Biochemist: A phenylalanine sits between two methionine-rich and glycine-containing stretches on the binding face of our target, the Burkholderiaceae flagellar transcriptional regulator FlhD. We start from a 68-residue minibinder.

Target: MSATSDMLDEIREVNLSYLLFAQHLLREDKPMGMFRMGISDQLADVIASLSLAQTVKLAASNQMLCRFRFDDHTVLSALADKGKASAVAQAHSALLMASQPVGQIG

Starting binder: SLYRSEEEILKTNIEVAKFVLRDYSERYGFEFDENDEEYMKEAAKIIDEEVIGPPSKEEVEWILKIVN

Here is the predicted structure of the unmutated complex.
Amino acid sequence: MSATSDMLDEIREVNLSYLLFAQHLLREDKPMGMFRMGISDQLADVIASLSLAQTVKLAASNQMLCRFRFDDHTVLSALADKGKASAVAQAHSALLMASQPVGQIG
Amino acid sequence: SLYRSEEEILKTNIEVAKFVLRDYSERYGFEFDENDEEYMKEAAKIIDEEVIGPPSKEEVEWILKIVN
């Protein structure tokens, strides 16, 4: 077996595990699965509806299907910036500035 | 159907935002009122843009082509 063939098999294994886990979450609680996986409403419906055979077919990509998500500071900053109409948004901004996590700069 | 109305998508995204904000409340200790409809609508739009990113119709169509 070539090193390239082994690498492609490993990618496909990761994709399959990823898709099966995503399906499990989405079928159990769609909004929770969307939250955990970072995927849109339409994409969630497609993934949750795939048969096992279809899931295996999709997992056979030569590229990783999952990717990094952004960290919480980006979301918190956007909530603070756009939610100026409420005192909650101002509290969010103050909390973000006061409580920067030491281990998340990475 | 794979195509949902803007209103149906927003309703689902508000539920997603509740999960995100509950997680932030637990980990960072900030407060929010999930019964504040105006706030939750705005928060849902922001979280959809930042957590999920713009949905790709092409990605959905590509998947359907691959699996069918």

How do they meet?

Structural biologist: That phenylalanine is target F35, which lies with P31 and M34 against the binder's first helix. The second helix reaches target A78 and L79, and the third covers target V46 and L58. None of these binders has been made or assayed, so all structures and outcomes are computed.

Biochemist: Each mutant edits the running best. Which way does binding move with R4Q+V16T+F30H?

Structural biologist: Sharply downward in the prediction, with no reliable pose. Binder R4 had paired with target D41, V16 lay against target P31, M34 and F35, and F30 against target H92 and L95. Losing a charge and making two nonpolar contacts polar could each contribute.

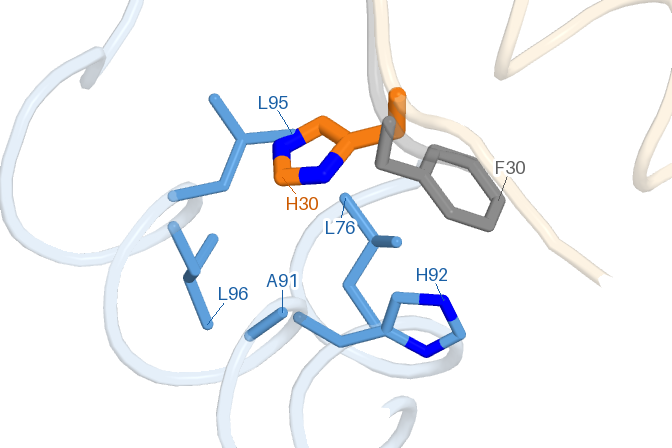
F30H overlaid on the earlier pose near target H92 and L95, with the old side chain gray, the new one orange and target residues blue. Only one of the repeated predictions is pictured each time, with dashes for its possible hydrogen bonds; the text follows the consensus of the predictions, so the two can differ.

Biochemist: What would you expect F30L+V51F to do to binding strength?

Structural biologist: Strengthen it greatly, by the prediction, so this becomes the running best. Binder 51, in the second helix, trades target F70 for F35, R69 and V75, while loop residue L30 has no consistent partner. The larger ring plausibly fills a nonpolar space, though neither edit is isolated.

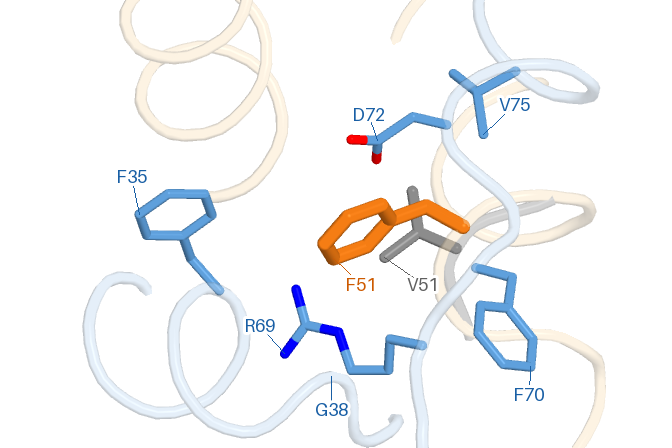
V51F beside target F35, R69 and V75.

Biochemist: Does V16A+D23E raise, lower or preserve binding?

Structural biologist: It lowers predicted binding severely, and the pose becomes uncertain. Both original first-helix residues touched target F35. Alanine may leave a gap where valine also covered target P31 and M34.

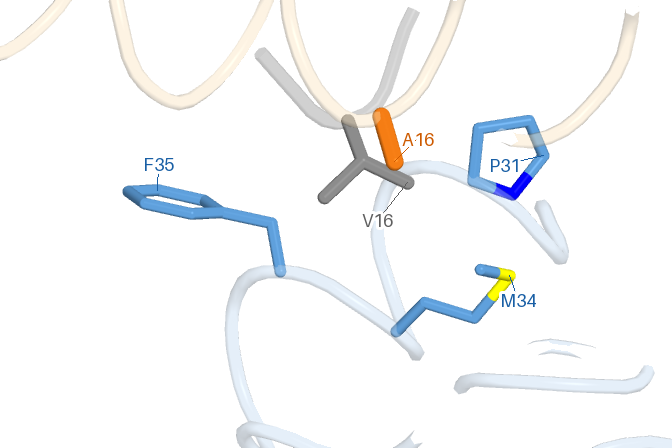
V16A near target P31, M34 and F35.

Biochemist: Is complex formation favoured by R4E+Y28D?

Structural biologist: Strongly disfavoured in the model, which finds no dependable arrangement. Binder R4 formed salt bridges with target D41 and D45, and Y28 hydrogen-bonded to target D72. Both edits put acid beside acid, suggesting repulsion.

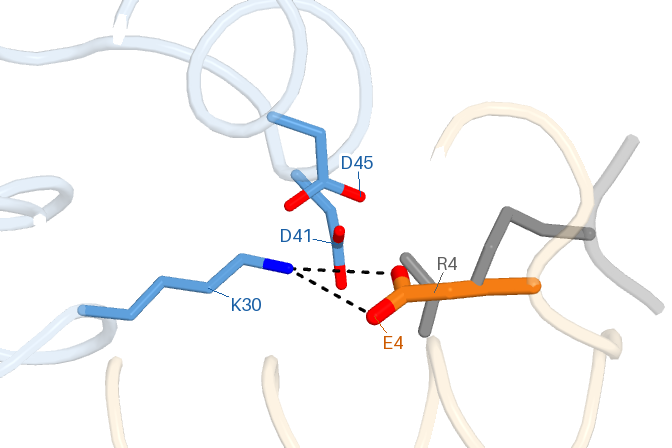
R4E near target K30, D41 and D45.

Biochemist: Does R4Y+Y24H make a better or a worse binder?

Structural biologist: A much worse one, as predicted, again without a trustworthy pose. Tyrosine cannot replace binder R4's salt bridges. Histidine may be too short to reproduce binder Y24's hydrogen bond to target D72 and its packing against V75 and L76.

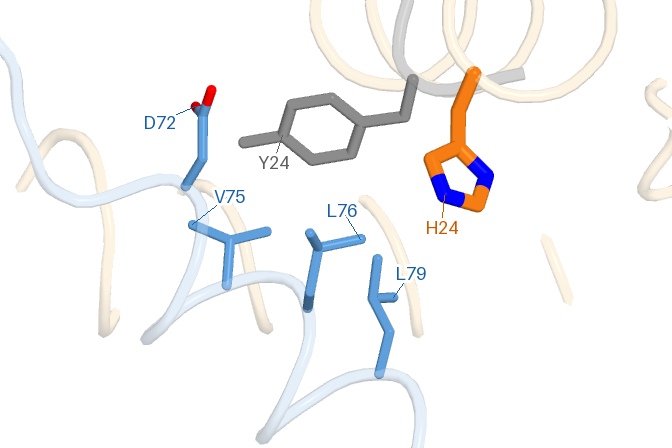
Y24H overlaid on the earlier pose near target D72, V75 and L76.

Biochemist: Which way does L21M+I46Q send binding?

Structural biologist: Steeply downward in the model, with the placement unresolved. Binder L21 only grazed target L79, whereas I46 rested on target A78, L79 and K82. A long polar amide may suit that largely greasy surface poorly.

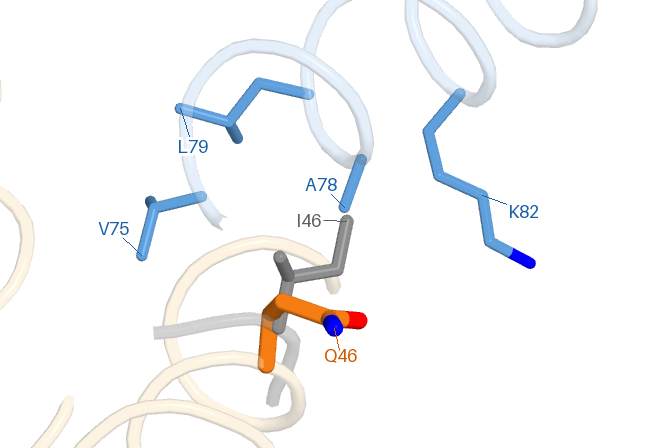
I46Q overlaid on the earlier pose near target A78, L79 and K82.

Biochemist: What should F19L+P54K do to binding strength?

Structural biologist: Probably weaken it, though the prediction is uncertain. Binder 19 keeps target P31, M32 and F35, and loop position 54 has no stable contact either way. Binder I52 loses target I39 and F51 loses target V75, perhaps because removing proline loosens the adjoining loop.

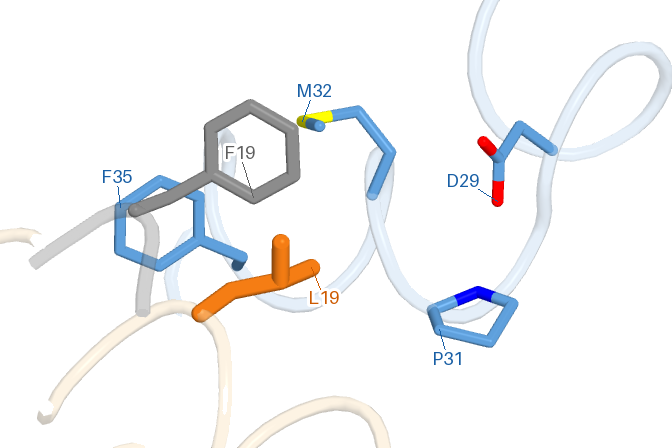
F19L beside target P31, M32 and F35.

Biochemist: Is binding raised, lowered or preserved by E50K+P55H?

Structural biologist: Raised, in the prediction, making this the running best. Binder 50 keeps target V75 but leaves T74, and position 55 gives up faint contact with target S40 and Q42. Binder L21 and Y24 gain target L79. Lysine may better suit nearby target D71 and D72, although no salt bridge appears.

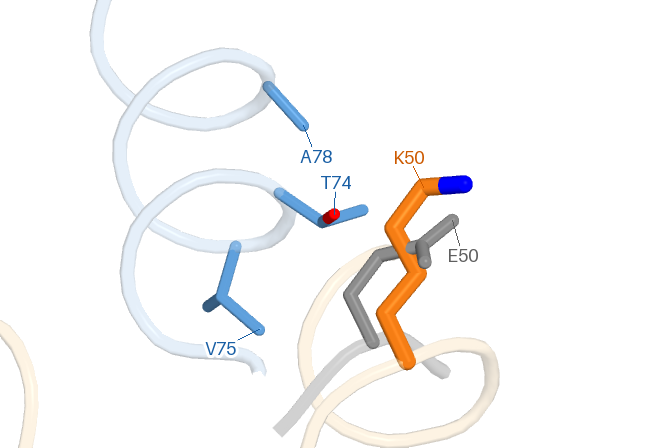
E50K near target T74, V75 and A78.

Biochemist: Does Y39R+I52E favour or disfavour the complex?

Structural biologist: The model disfavours it, and the pose shifts. Binder 39 retains its hydrogen bond to the target L79 backbone but leaves K82 and G83. Binder 52, formerly against target G38, I39 and S40, keeps only S40. A carboxylate probably fits that uncharged loop badly.

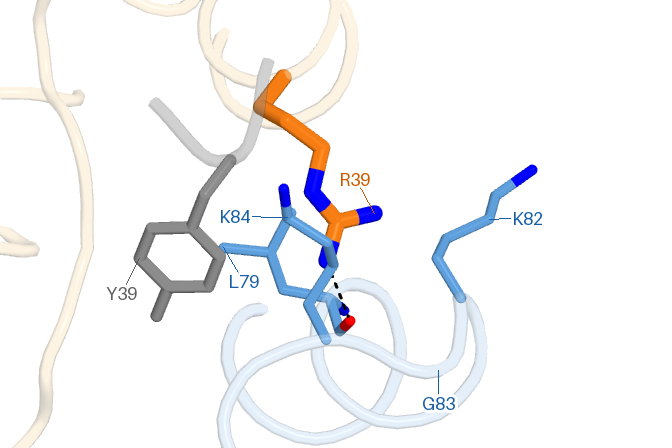
Y39R near target L79, K82 and G83.

Biochemist: Better or worse with F51G+I52G?

Structural biologist: A far worse binder, by prediction. Binder 51 loses target F35 and 52 loses its hold on the target 38–40 loop, leaving only glancing contacts. Paired glycines remove nonpolar bulk and may destabilize the helix end. New salt bridges elsewhere do not compensate.

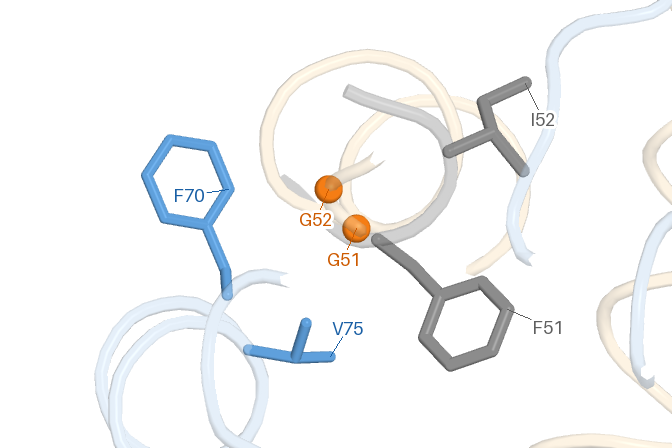
F51G+I52G near target F70 and V75, with the old binder overlaid on the new pose.

Biochemist: What direction does binding take with I46L+H55F+V60T?

Structural biologist: Far downward, in the prediction. Binder 46 swaps target A78 for V75 while keeping L79, and F55 merely brushes the target. Third-helix residue 60 loses target V46, and binder F51 loses target F35. Nonpolar packing seems disturbed in several places, with no single edit clearly responsible.

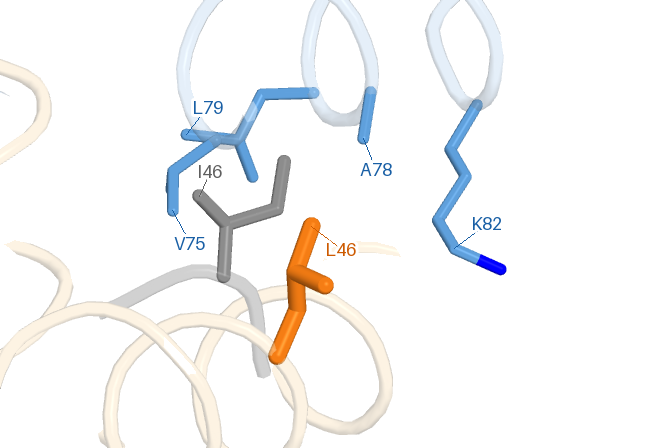
I46L near target V75, A78 and L79.

Biochemist: What do you expect of binding strength with A43W+I52H?

Structural biologist: I expect it to weaken. Binder 43 goes from skimming target L79 to lying against V75 and L79, but H52 loses target G38 and I39. Binder L21 and Y24 also leave target L79, so tryptophan may displace contacts as well as add them.

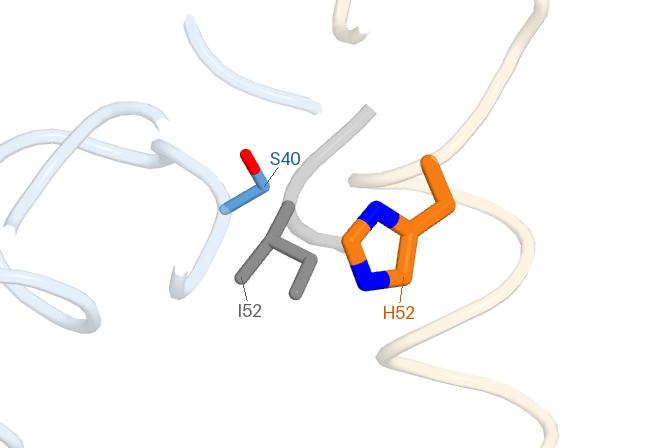
I52H near target S40, with the old binder overlaid on the new pose.

Biochemist: Does F19V+D36E raise binding, lower it or leave it alone?

Structural biologist: It lowers predicted binding. Binder 19 still meets target P31, M32 and F35, and loop residue 36 remains marginal near target S86. The contacts don't explain the drop, though valine is smaller and less suited to helices.

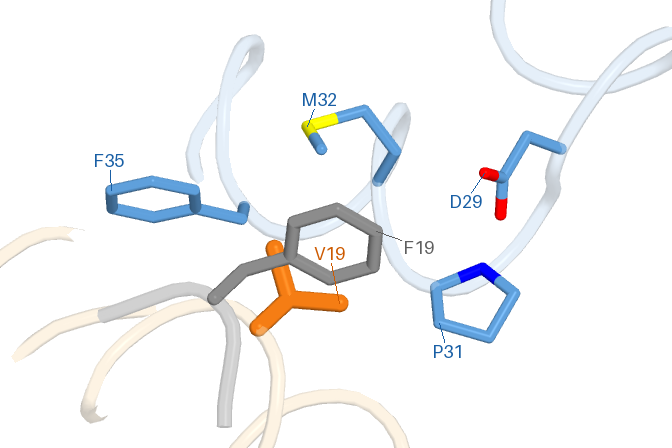
F19V beside target P31, M32 and F35.

Biochemist: How does complex formation fare with V16L+I46T?

Structural biologist: It is predicted to be about unchanged. Binder 16 loses target P31 but keeps M34 and F35, and 46 keeps target A78 and L79. Threonine branches like isoleucine, which may preserve the fit. The running best stands.

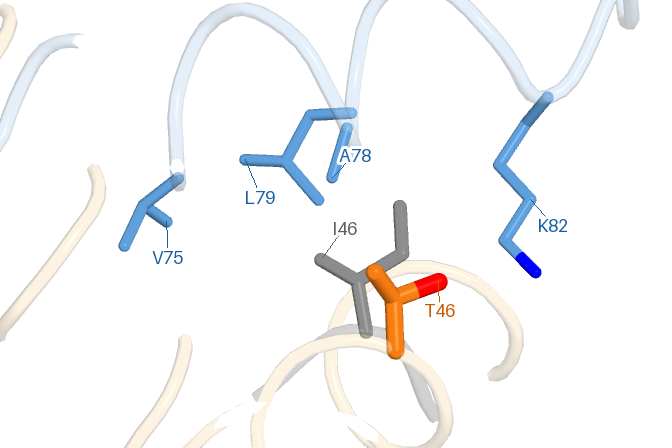
I46T beside target A78 and L79.

Biochemist: Is F51N+H55F a better or a worse binder?

Structural biologist: Much worse in the model, with no credible pose. Binder H55 had no lasting contact, while F51 lay against target F35. Replacing that ring with a small amide is a plausible cause, but H55F also appeared in another poor mutant.

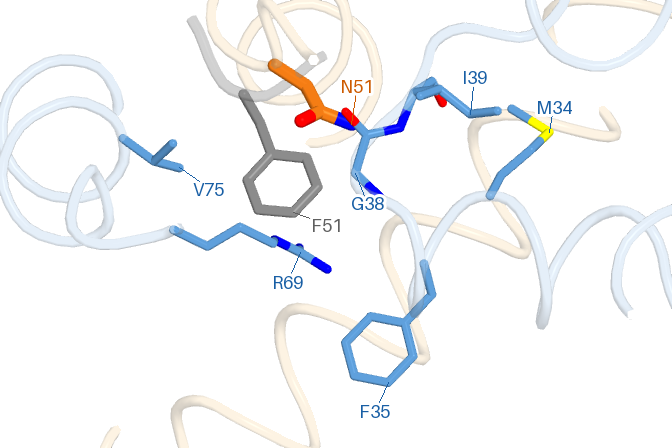
F51N near target F35, G38 and V75.

Biochemist: Where does D23E+R27M+F51K take binding?

Structural biologist: A long way down in the prediction, and the binder shifts. Binder 23 keeps target F35 and adds a salt bridge to target R36, while 27 has no regular partner before or after. Binder K51 leaves target F35 and scarcely reaches G38 and R69. A positive charge probably sits poorly beside that arginine.

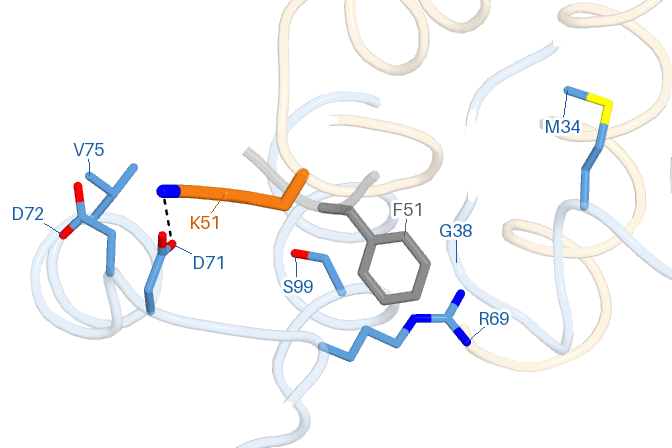
F51K near target G38 and R69.

Biochemist: And your expectation for binding strength with F19L+F51I+I52F?

Structural biologist: It is predicted to strengthen, giving a new running best. Binder 19 keeps its partners, and 51 moves from target F35 to D71, T74 and V75. Binder 52 keeps target G38 and I39, exchanging S40 for R69, while binder Y28 gains target A94, M97 and A98. A ring may lie well across glycine and arginine, but the credit cannot be divided.

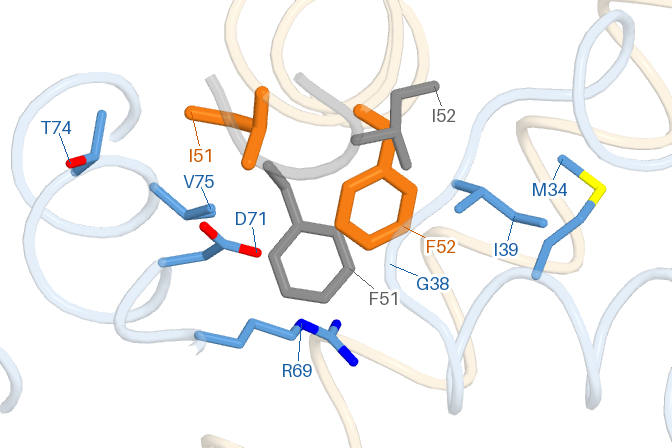
F51I+I52F among target G38, I39, R69, D71, T74 and V75.

Biochemist: Does L19A+I51L raise, lower or preserve binding?

Structural biologist: It lowers it, in the model. Binder 19 loses target P31 and F35, retaining only M32, so alanine looks too small. Binder 51 turns from target D71, T74 and V75 toward F35 and G38, and binder Y28 loses its hydrogen bond to target D72.

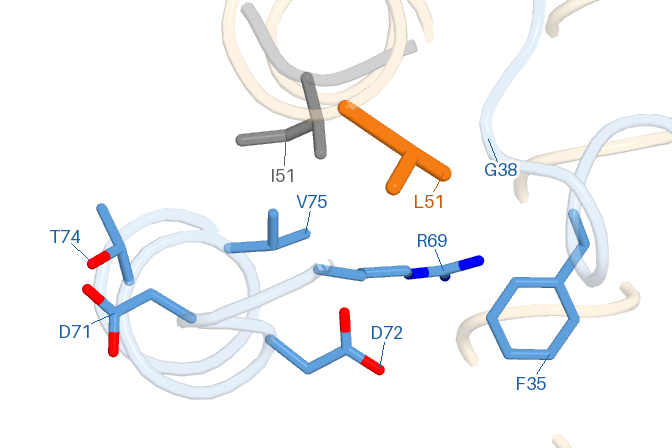
I51L among target F35, G38, D71, T74 and V75.

Biochemist: Which design is best overall?

Structural biologist: The one carrying F19L+F30L+E50K+V51I+I52F+P55H relative to the start. It is predicted to bind far better, with a confidently modelled interface.

Final binder: SLYRSEEEILKTNIEVAKLVLRDYSERYGLEFDENDEEYMKEAAKIIDEKIFGPHSKEEVEWILKIVN

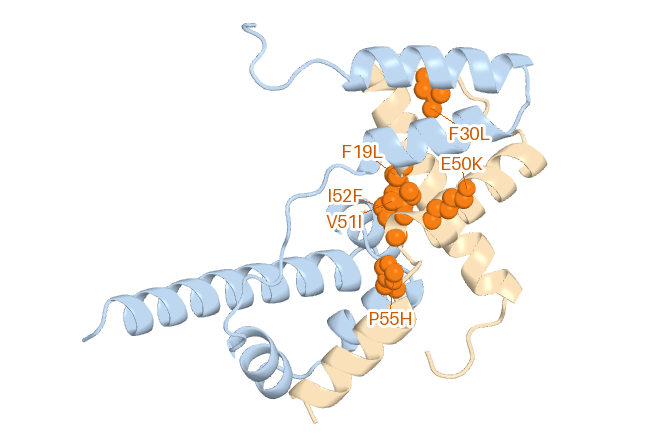
The final complex, with the target pale blue, the binder pale orange and side chains that differ from the start as orange spheres.

Biochemist: What does this target want from a binder?

Structural biologist: The predictions favour nonpolar cover over the target patch from P31 to F35: valine or leucine at binder 16, and leucine or phenylalanine at 19. They favour substantial hydrophobes at binder 51 and 52, best as isoleucine then phenylalanine, spanning target V75, G38, I39 and R69. Binder 46 seems to suit isoleucine or threonine against target A78 and L79.

The favoured polar contacts are binder R4 with target D41, and binder Y24 and Y28 with target D72. Binder V60, W62, I63 and V67 cover the nonpolar surface around target V46 and L58, though that helix is little explored.

Since the edits came in groups, individual preferences are inferences. Still, the predictions argue against alanine at binder 16 or 19, against glycine or polar side chains at 51 and 52, and against acids facing target D41 or D72.